The target is a bacterial capsule synthesis protein CapA domain-containing protein.

Target sequence: MHVRRRNDRERNRPGVSLLEDFSEKTINLIGEKVKKLKKKGDVLVISIHWGKNWGYGVPAEQREFAQRLIDEAGVDIIHGHSSHHVKGIEVYRGKLIIYGCGDFMNDYEGIVGHKEFRPDLTLMYFVSMDPSSGKLTSLRMTPMQIKYFRLNYALREGELWMAETLSREGKEFGTRADALEDNTLGLECN

Starting minibinder sequence: MEIEIVIFAIPPSEEIEIASDGEILRLKVKDRSGNEYEIEQDFSTGYIRIRKNGEVIFEQREL

This is the structural model for those sequences.
Amino acid sequence: MHVRRRNDRERNRPGVSLLEDFSEKTINLIGEKVKKLKKKGDVLVISIHWGKNWGYGVPAEQREFAQRLIDEAGVDIIHGHSSHHVKGIEVYRGKLIIYGCGDFMNDYEGIVGHKEFRPDLTLMYFVSMDPSSGKLTSLRMTPMQIKYFRLNYALREGELWMAETLSREGKEFGTRADALEDNTLGLECN
Amino acid sequence: MEIEIVIFAIPPSEEIEIASDGEILRLKVKDRSGNEYEIEQDFSTGYIRIRKNGEVIFEQREL
């Protein structure tokens, strides 16, 4: 297991890289960091804060950037965050891209007024892959719900809402989520 | 616009558990030898910790 804090030209929070945009220059900078860190056989996970706190949209330039991280920068799994709710899931050339997740722990008083996104719901992701290629073999997810300042398993209503939402938002990526009988969701690709 | 990233190079494994919110990322990984790794990263503070079979093997702390 190997974790690298990366440095950048601007540092207000140690351990975090601040990058300016979705440009080819940014992709190349990430690729150089990955090349120095990634050993043969490693699975490269990037945790990336991008996009808006609210809204399901994934702009074309954000999607192209994600795909190029996989194609050009040696990335195998992209875990995107910033949204206070889940967003769509893409499987690109067999590699997992999560464009947004919900909050796993929160004590926000400021989340009021965006209830249609269900910021009380989030997911735990159980990623199975072929370690030789980094390609996804299955994705199972457990819907969770924040209630009374505690994280709980979601009720069936929340599970069904999550499956429907992931399927709606995954349609442009060719993915859907099916609610299973064991309180999990399974990702399916077209 | 600003993009914040952290990258993790994970040894060969068949399963990764990911749980995260807007501030904390948790990864759980079981390698092919049966070692269990737990990675915690807090974007708001820059804190990173890795445990192998329950023992801390890496920790980066900010106050």
């Amino acid at each position: 297991m190997h974790v690298r804090r990366r440095n950048d030209r601007e540092r207000n929070r140690p351990g975090v890289s601040l990058l300016e945009d979705f440009s080819e220059k940014t992709i190349n900078l990430i690729g150089e960091k990955v090349k120095k860190l990634k050993k043969k056989g490693d699975v490269l996970v990037i945790s990336i804060h991008w996009g808006k706190n609210w809204g399901y949209g994934v702009p074309a330039e954000q999607r192209e950037f994600a795909q190029r991280l996989i194609d050009e920068a040696g990335v195998d799994i992209i875990h995107g965050h910033s949204s206070h709710h889940v967003k769509g899931i893409e499987v690109y050339r067999g590699k997992l891209i999560i464009y947004g997740c919900g909050d796993f722990m929160n004590d926000y008083e400021g989340i009021v007024g965006h209830k249609e996104f269900r910021p009380d719901l989030t997911l735990m992701y159980f990623v199975s892959m072929d370690p030789s290629s980094g390609k996804l073999t299955s994705l199972r997810m457990t819907p969770m719900q924040i209630k009374y300042f505690r994280l709980n398993y979601a009720l069936r209503e929340g599970e069904l809402w999550m499956a429907e939402t992931l399927s709606r938002e995954g349609k442009e990526f060719g993915t859907r989520a099916d609610a299973l009988e064991d309180n999990t969701l399974g990702l399916e690709c077209n | 616009m600003e993009i914040e990233i952290v990258i993790f190079a994970i040894p060969p494994s068949e399963e990764i558990e990911i749980a995260s919110d807007g501030e904390i990322l948790r990864l759980k990984v079981k390698d092919r030898s049966g070692n269990e790794y737990e990675i915690e990263q807090d974007f708001s503070t820059g804190y990173i910790r890795i445990r192998k079979n329950g023992e801390v093997i890496f920790e980066q702390r900010e106050l």

All structures and binding outcomes here are computed predictions, and none has been tested by experiment.

Following S20Q, predicted binding to the target is enhanced. Ser20, in the binder's second strand, only grazes the target, whereas the longer glutamine rests against target His79 and Cys101. The extra reach may explain the gain, although the whole binder also shifts, loosening some contacts made by its Ile18 and Leu25. This mutant becomes the parent sequence, the design on which further substitutions are made.

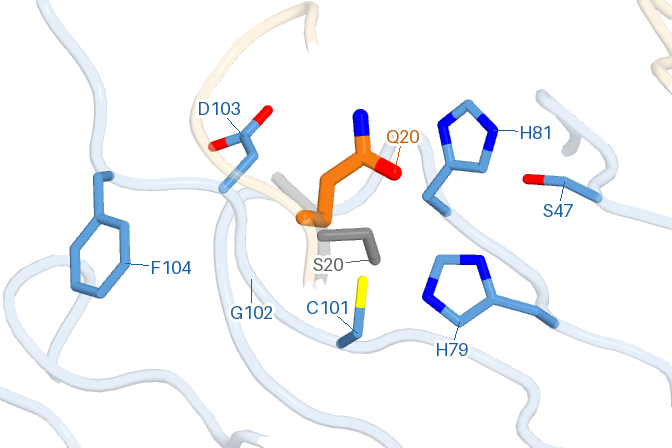
S20Q near target His79, His81 and Cys101, with the old side chain in gray, the new one in orange and target residues in blue. Here and below, any dashes link polar atoms that lie close in one sampled model; some don't hold up in repeat predictions, and the text doesn't count them.

In comparison to the parent sequence, the binder carrying I5F and I10P shows a large loss of predicted affinity. Both positions lie in the binder's first strand. Ile5 nestles among target Leu19, Ile30, Ile46 and Ile48, while Ile10 forms a backbone hydrogen bond with target Val43. The mutant cannot be placed reliably on the target. Phenylalanine may be too bulky, and proline lacks the backbone NH used in strand pairing, so either could be responsible.

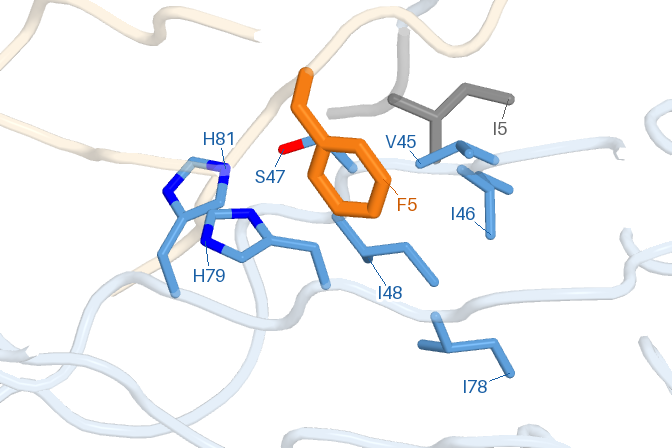
I5F, with the mutant laid onto the parent's pose, near target Ile46, Ser47 and Ile48.

The I18V substitution reduces modelled affinity for the target. Like isoleucine, valine touches target His79 and keeps the second strand's backbone hydrogen bond to target Tyr125. The contacts therefore offer little explanation, though a side chain one carbon smaller may fill the space less well. Ile18 stays.

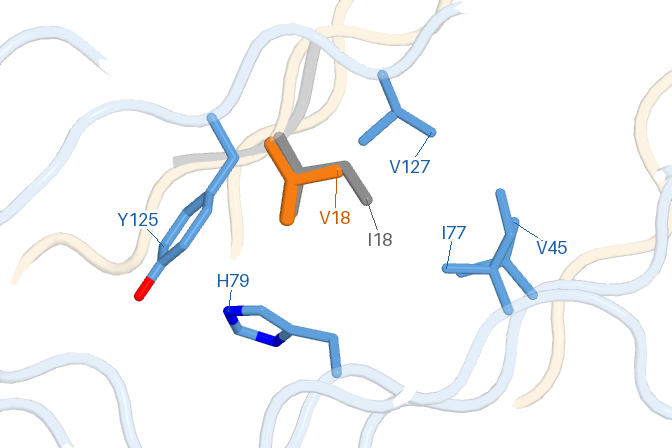
I18V beside target Ile77, His79, Tyr125 and Val127.

Following A9P, predicted binding is essentially unaltered. Ala9, near the end of the binder's first strand, touches target Leu37 and Asp42. Proline keeps only the Leu37 contact, while neighboring Phe8 picks up target Val45. The ring seems to be tolerated here, but it is not carried forward from this mutant.

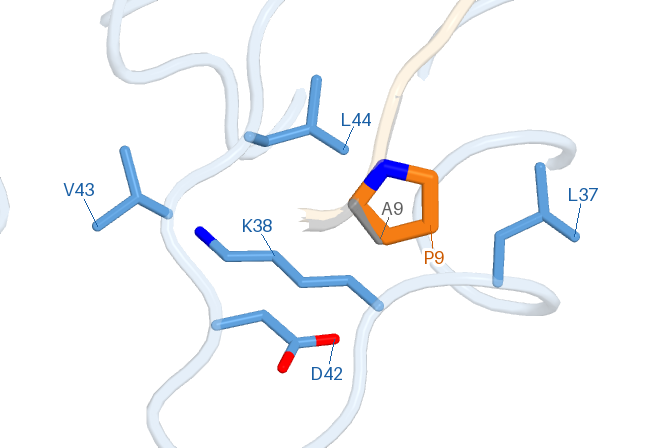
A9P beside target Leu37, Asp42 and Leu44.

Relative to the parent sequence, the binder carrying I5E and I18V shows a steep drop in computed affinity. Glu5 gains a side-chain hydrogen bond to target Ser17 and a salt bridge to Lys33, but loses Ile30 and puts a charge among the target's Leu19, Ile46 and Ile48. Val18 keeps the contacts of Ile18. Since I18V alone costs less, the glutamate probably adds to the damage: new polar bonds may not repay the price of stripping water from a carboxylate.

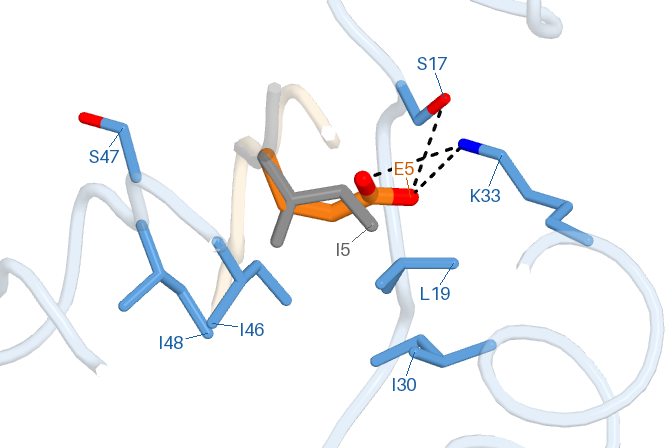
I5E among target Ser17, Leu19, Lys33, Ile46 and Ile48.

Together, I10R and E15I sharply reduce predicted affinity, and no dependable bound arrangement emerges. In the parent, Ile10 lies against target Val43, while Glu15, in the second strand, only skims target residues 127 to 129. A long, charged arginine seems a poor partner for valine, but its effect cannot be separated from that of E15I.

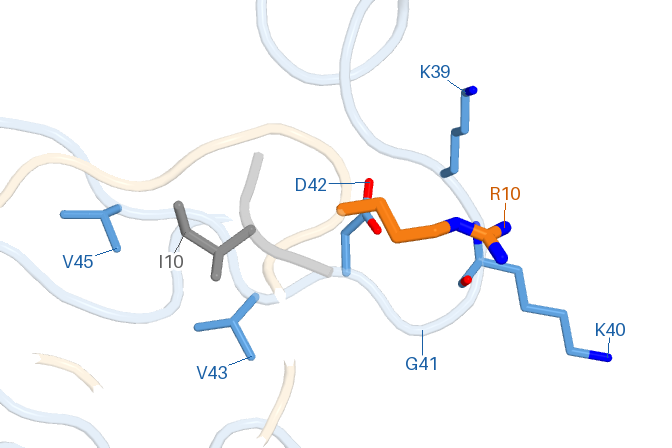
I10R, with the mutant laid onto the parent's pose, near target Lys40, Asp42, Val43 and Val45.

Following I5A and V6T, modelled binding is enhanced. Ala5 still touches target Ile46 and Ile48 but gives up Ser17, Leu19 and Ile30. Thr6 preserves the backbone hydrogen bond to target Ser47 and loses valine's contact with Val16. These losses do not explain an improvement; perhaps a smaller residue at position 5 lets the strand settle more comfortably. Neither substitution can take sole credit, and both enter the parent sequence.

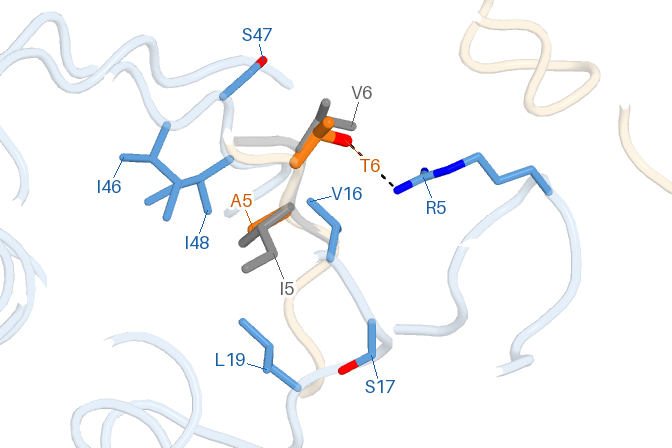
I5A and V6T near target Val16, Ser17, Ile46, Ser47 and Ile48.

Compared with the updated parent, the binder carrying F8Y shows no real change in predicted affinity. Either aromatic residue makes the same backbone hydrogen bond from the first strand to target Val45, and the added hydroxyl finds no steady partner. Phe8 is retained.

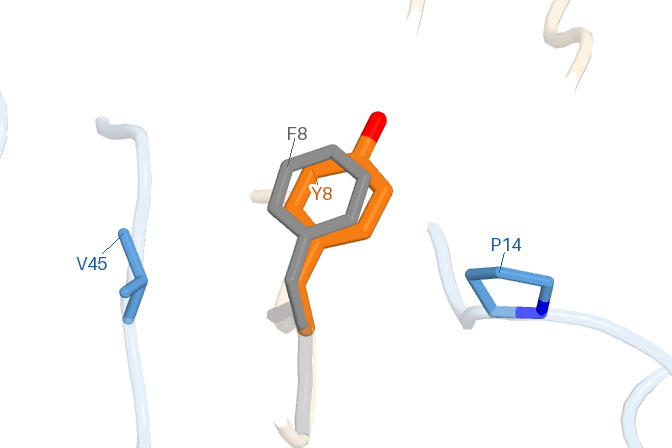
F8Y beside target Pro14 and Val45.

The E4R and T6E pair lowers computed affinity. The first strand keeps its backbone hydrogen bonds to target His49 and Ser47, and Arg4 even adds a contact with target Val16. Other contacts come and go, including those lost between binder Met1 and target Phe22 and between binder Ile3 and target Phe65. No clear cause stands out, although glutamate favors strands less than threonine does. The parent is unchanged.

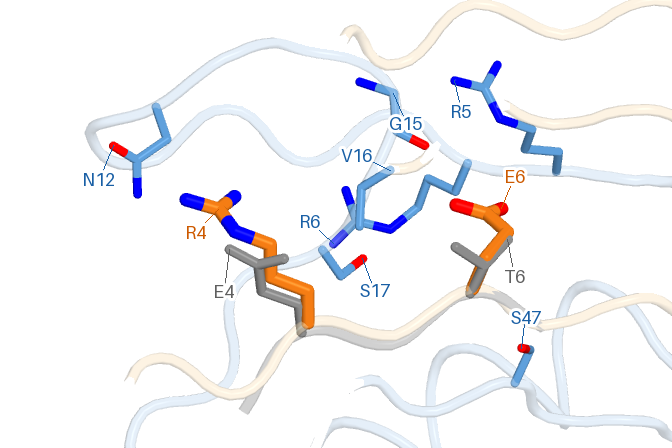
E4R and T6E near target Arg5, Arg6, Val16 and Ser47.

Following P12L and E23I, predicted binding is greatly reduced. Both are binder loop positions: Pro12 sits against target Gly41, and Glu23 has no lasting target contact. The mutant's position on the target is too uncertain to read contacts from. Losing proline may loosen the connection between the first two strands, though replacing a charged loop residue with a greasy one could also matter.

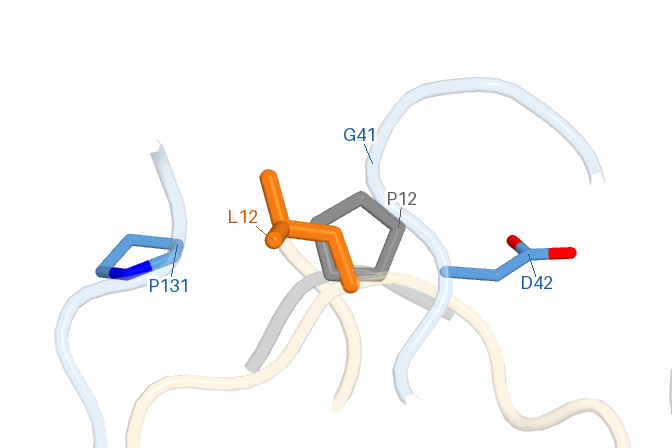
P12L near target Gly41, Asp42 and Pro131.

Against the parent sequence, the binder carrying E2M and I18V shows a loss of modelled affinity. Glu2, near the binder's N-terminus, leans on target Leu18, whereas methionine only brushes nearby residues. Val18 retains the contacts with target His79 and Tyr125. The result echoes I18V alone, so E2M need not be at fault. Neither is kept.

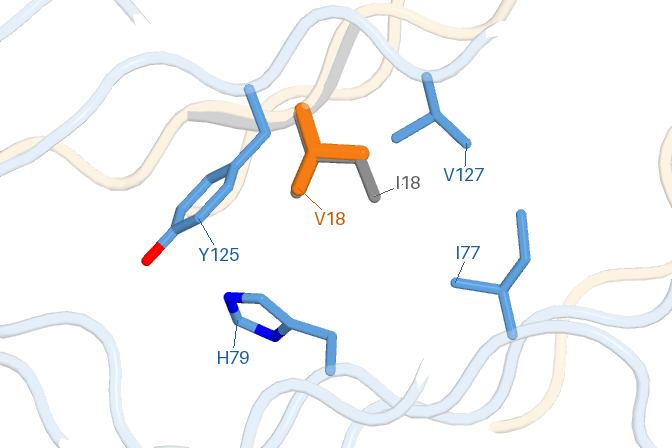
I18V near target Ile77, His79, Tyr125 and Val127.

The E2V and G22F combination is roughly neutral with respect to predicted affinity. Val2 gives up the contact with target Leu18. In the loop after the second strand, Phe22 goes well beyond glycine's faint contacts, meeting target Phe104, Asn106 and Ile146 and forming a backbone hydrogen bond with Asp103. The two effects may cancel, or both may be minor, and the parent stays as it is.

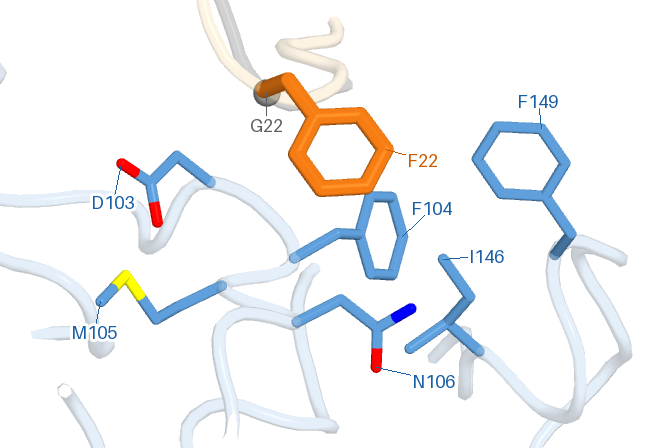
G22F beside target Asp103, Phe104, Asn106 and Ile146.

Following E4N and P12N, computed binding falls sharply. Asn4 maintains the backbone hydrogen bond to target His49, and Asn12 forms one with target Gly41. However, binder Ile7 loses its contact with target Lys33, and binder Ile10 its side-chain contact with Val43, despite some gains near the target's N-terminus. Both mutants lacking Pro12 fare poorly, which hints that its rigidity matters, but each carries a second substitution.

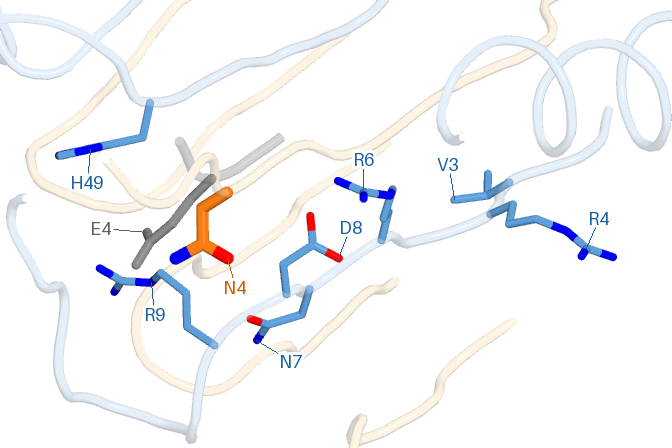
E4N near target Arg4, Arg6 and His49.

In comparison to the parent sequence, the binder carrying A9P and D21I shows a gain in predicted affinity. Where Ala9 touches only target Leu37, proline also reaches Asn12, Arg13 and Leu44, and binder Ile7 and Phe8 engage target Gly15 and Pro14. In the second strand, Asp21 hardly meets target Phe104, while isoleucine sits against both Phe104 and Leu151, a natural match for a hydrophobic side chain. A9P was neutral on an earlier parent, which points toward D21I, but the two may cooperate. Both are carried forward.

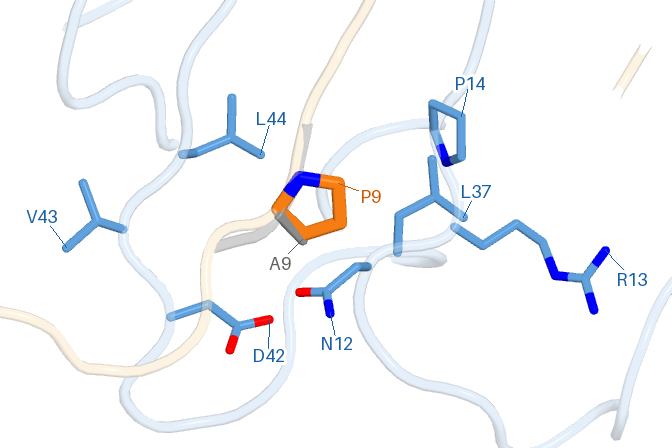
A9P among target Asn12, Arg13, Leu37 and Leu44.

Combining I21L and I50L reduces modelled affinity. Leu21 keeps target Phe104 but misses Leu151, and Leu50, in the binder's fifth strand, loses isoleucine's contact with target Pro14. The two amino acids are isomers, so branching shape probably matters at one or both positions. The isoleucines stay.

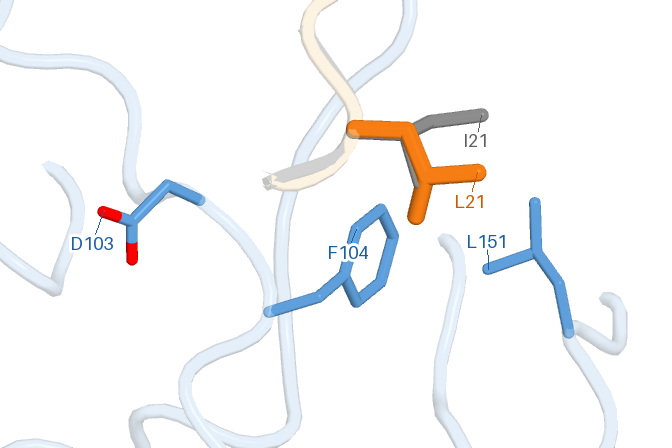
I21L beside target Asp103, Phe104 and Leu151.

Following E15Q and E59K, predicted binding is much weaker. Gln15 loses the contact that glutamate makes with target Ser128, and position 59, in the sixth strand, loses its faint touch on target Val3. The binder shifts, with its Pro9 and Pro11 parting from target Asn12. Both substitutions make the binder less negative, which might disfavor the target's arginine-rich N-terminal segment, but the contacts do not establish this.

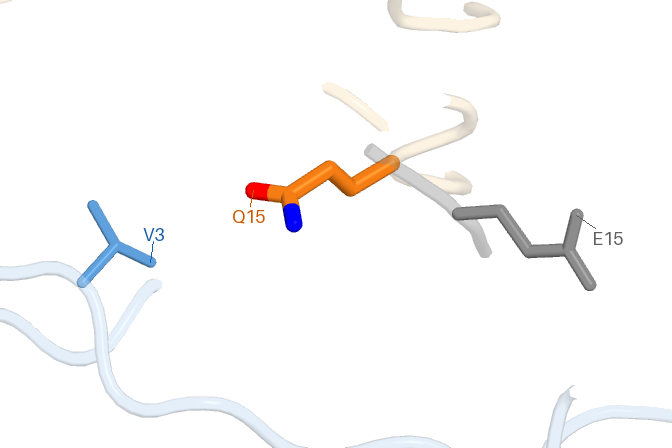
E15Q, with the parent binder laid onto the mutant's pose and target Val3 drawn.

The best design overall carries I5A, V6T, A9P, S20Q and D21I. It has a confidently modelled interface and is predicted to bind far better than the starting minibinder.

Final sequence: MEIEATIFPIPPSEEIEIAQIGEILRLKVKDRSGNEYEIEQDFSTGYIRIRKNGEVIFEQREL

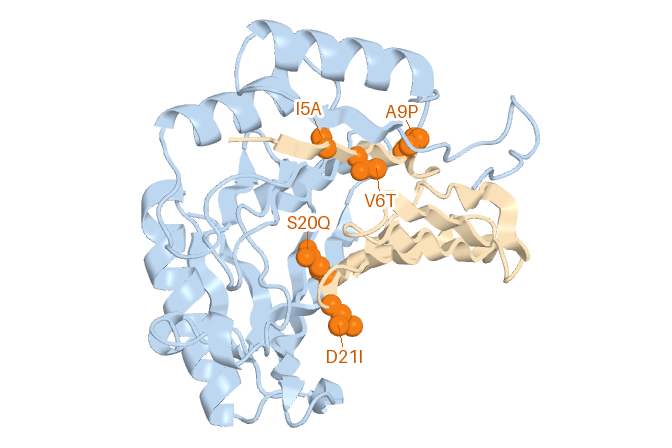
The final complex, with the target in pale blue, the binder in pale orange and side chains that differ from the start as orange spheres.

For this target, the predictions favor a binder built around backbone strand pairing. Binder residues 3 to 10 pair with the target strands spanning Gly15 to Leu19 and Val43 to His49, while binder residues 14 to 18 pair with target Tyr125 to Met129. Along the first strand, the favored pattern is a small alanine at 5 together with threonine at 6, hydrophobic isoleucines at 3, 7 and 10, and phenylalanine or tyrosine at 8, with proline accommodated at 9. Along the second, it is isoleucine at 18 against target His79, the longer polar glutamine at 20 by target His81 and Cys101, and isoleucine at 21 against target Phe104 and Leu151.

The predictions argue against shortening Ile18 to valine. With less certainty, because these substitutions come in pairs, they also disfavor bulk or charge at 5, proline or arginine at 10, leucine at 21 and 50, and giving up Pro12 or Glu15. An extra hydrogen bond or salt bridge is not in itself enough to improve predicted binding.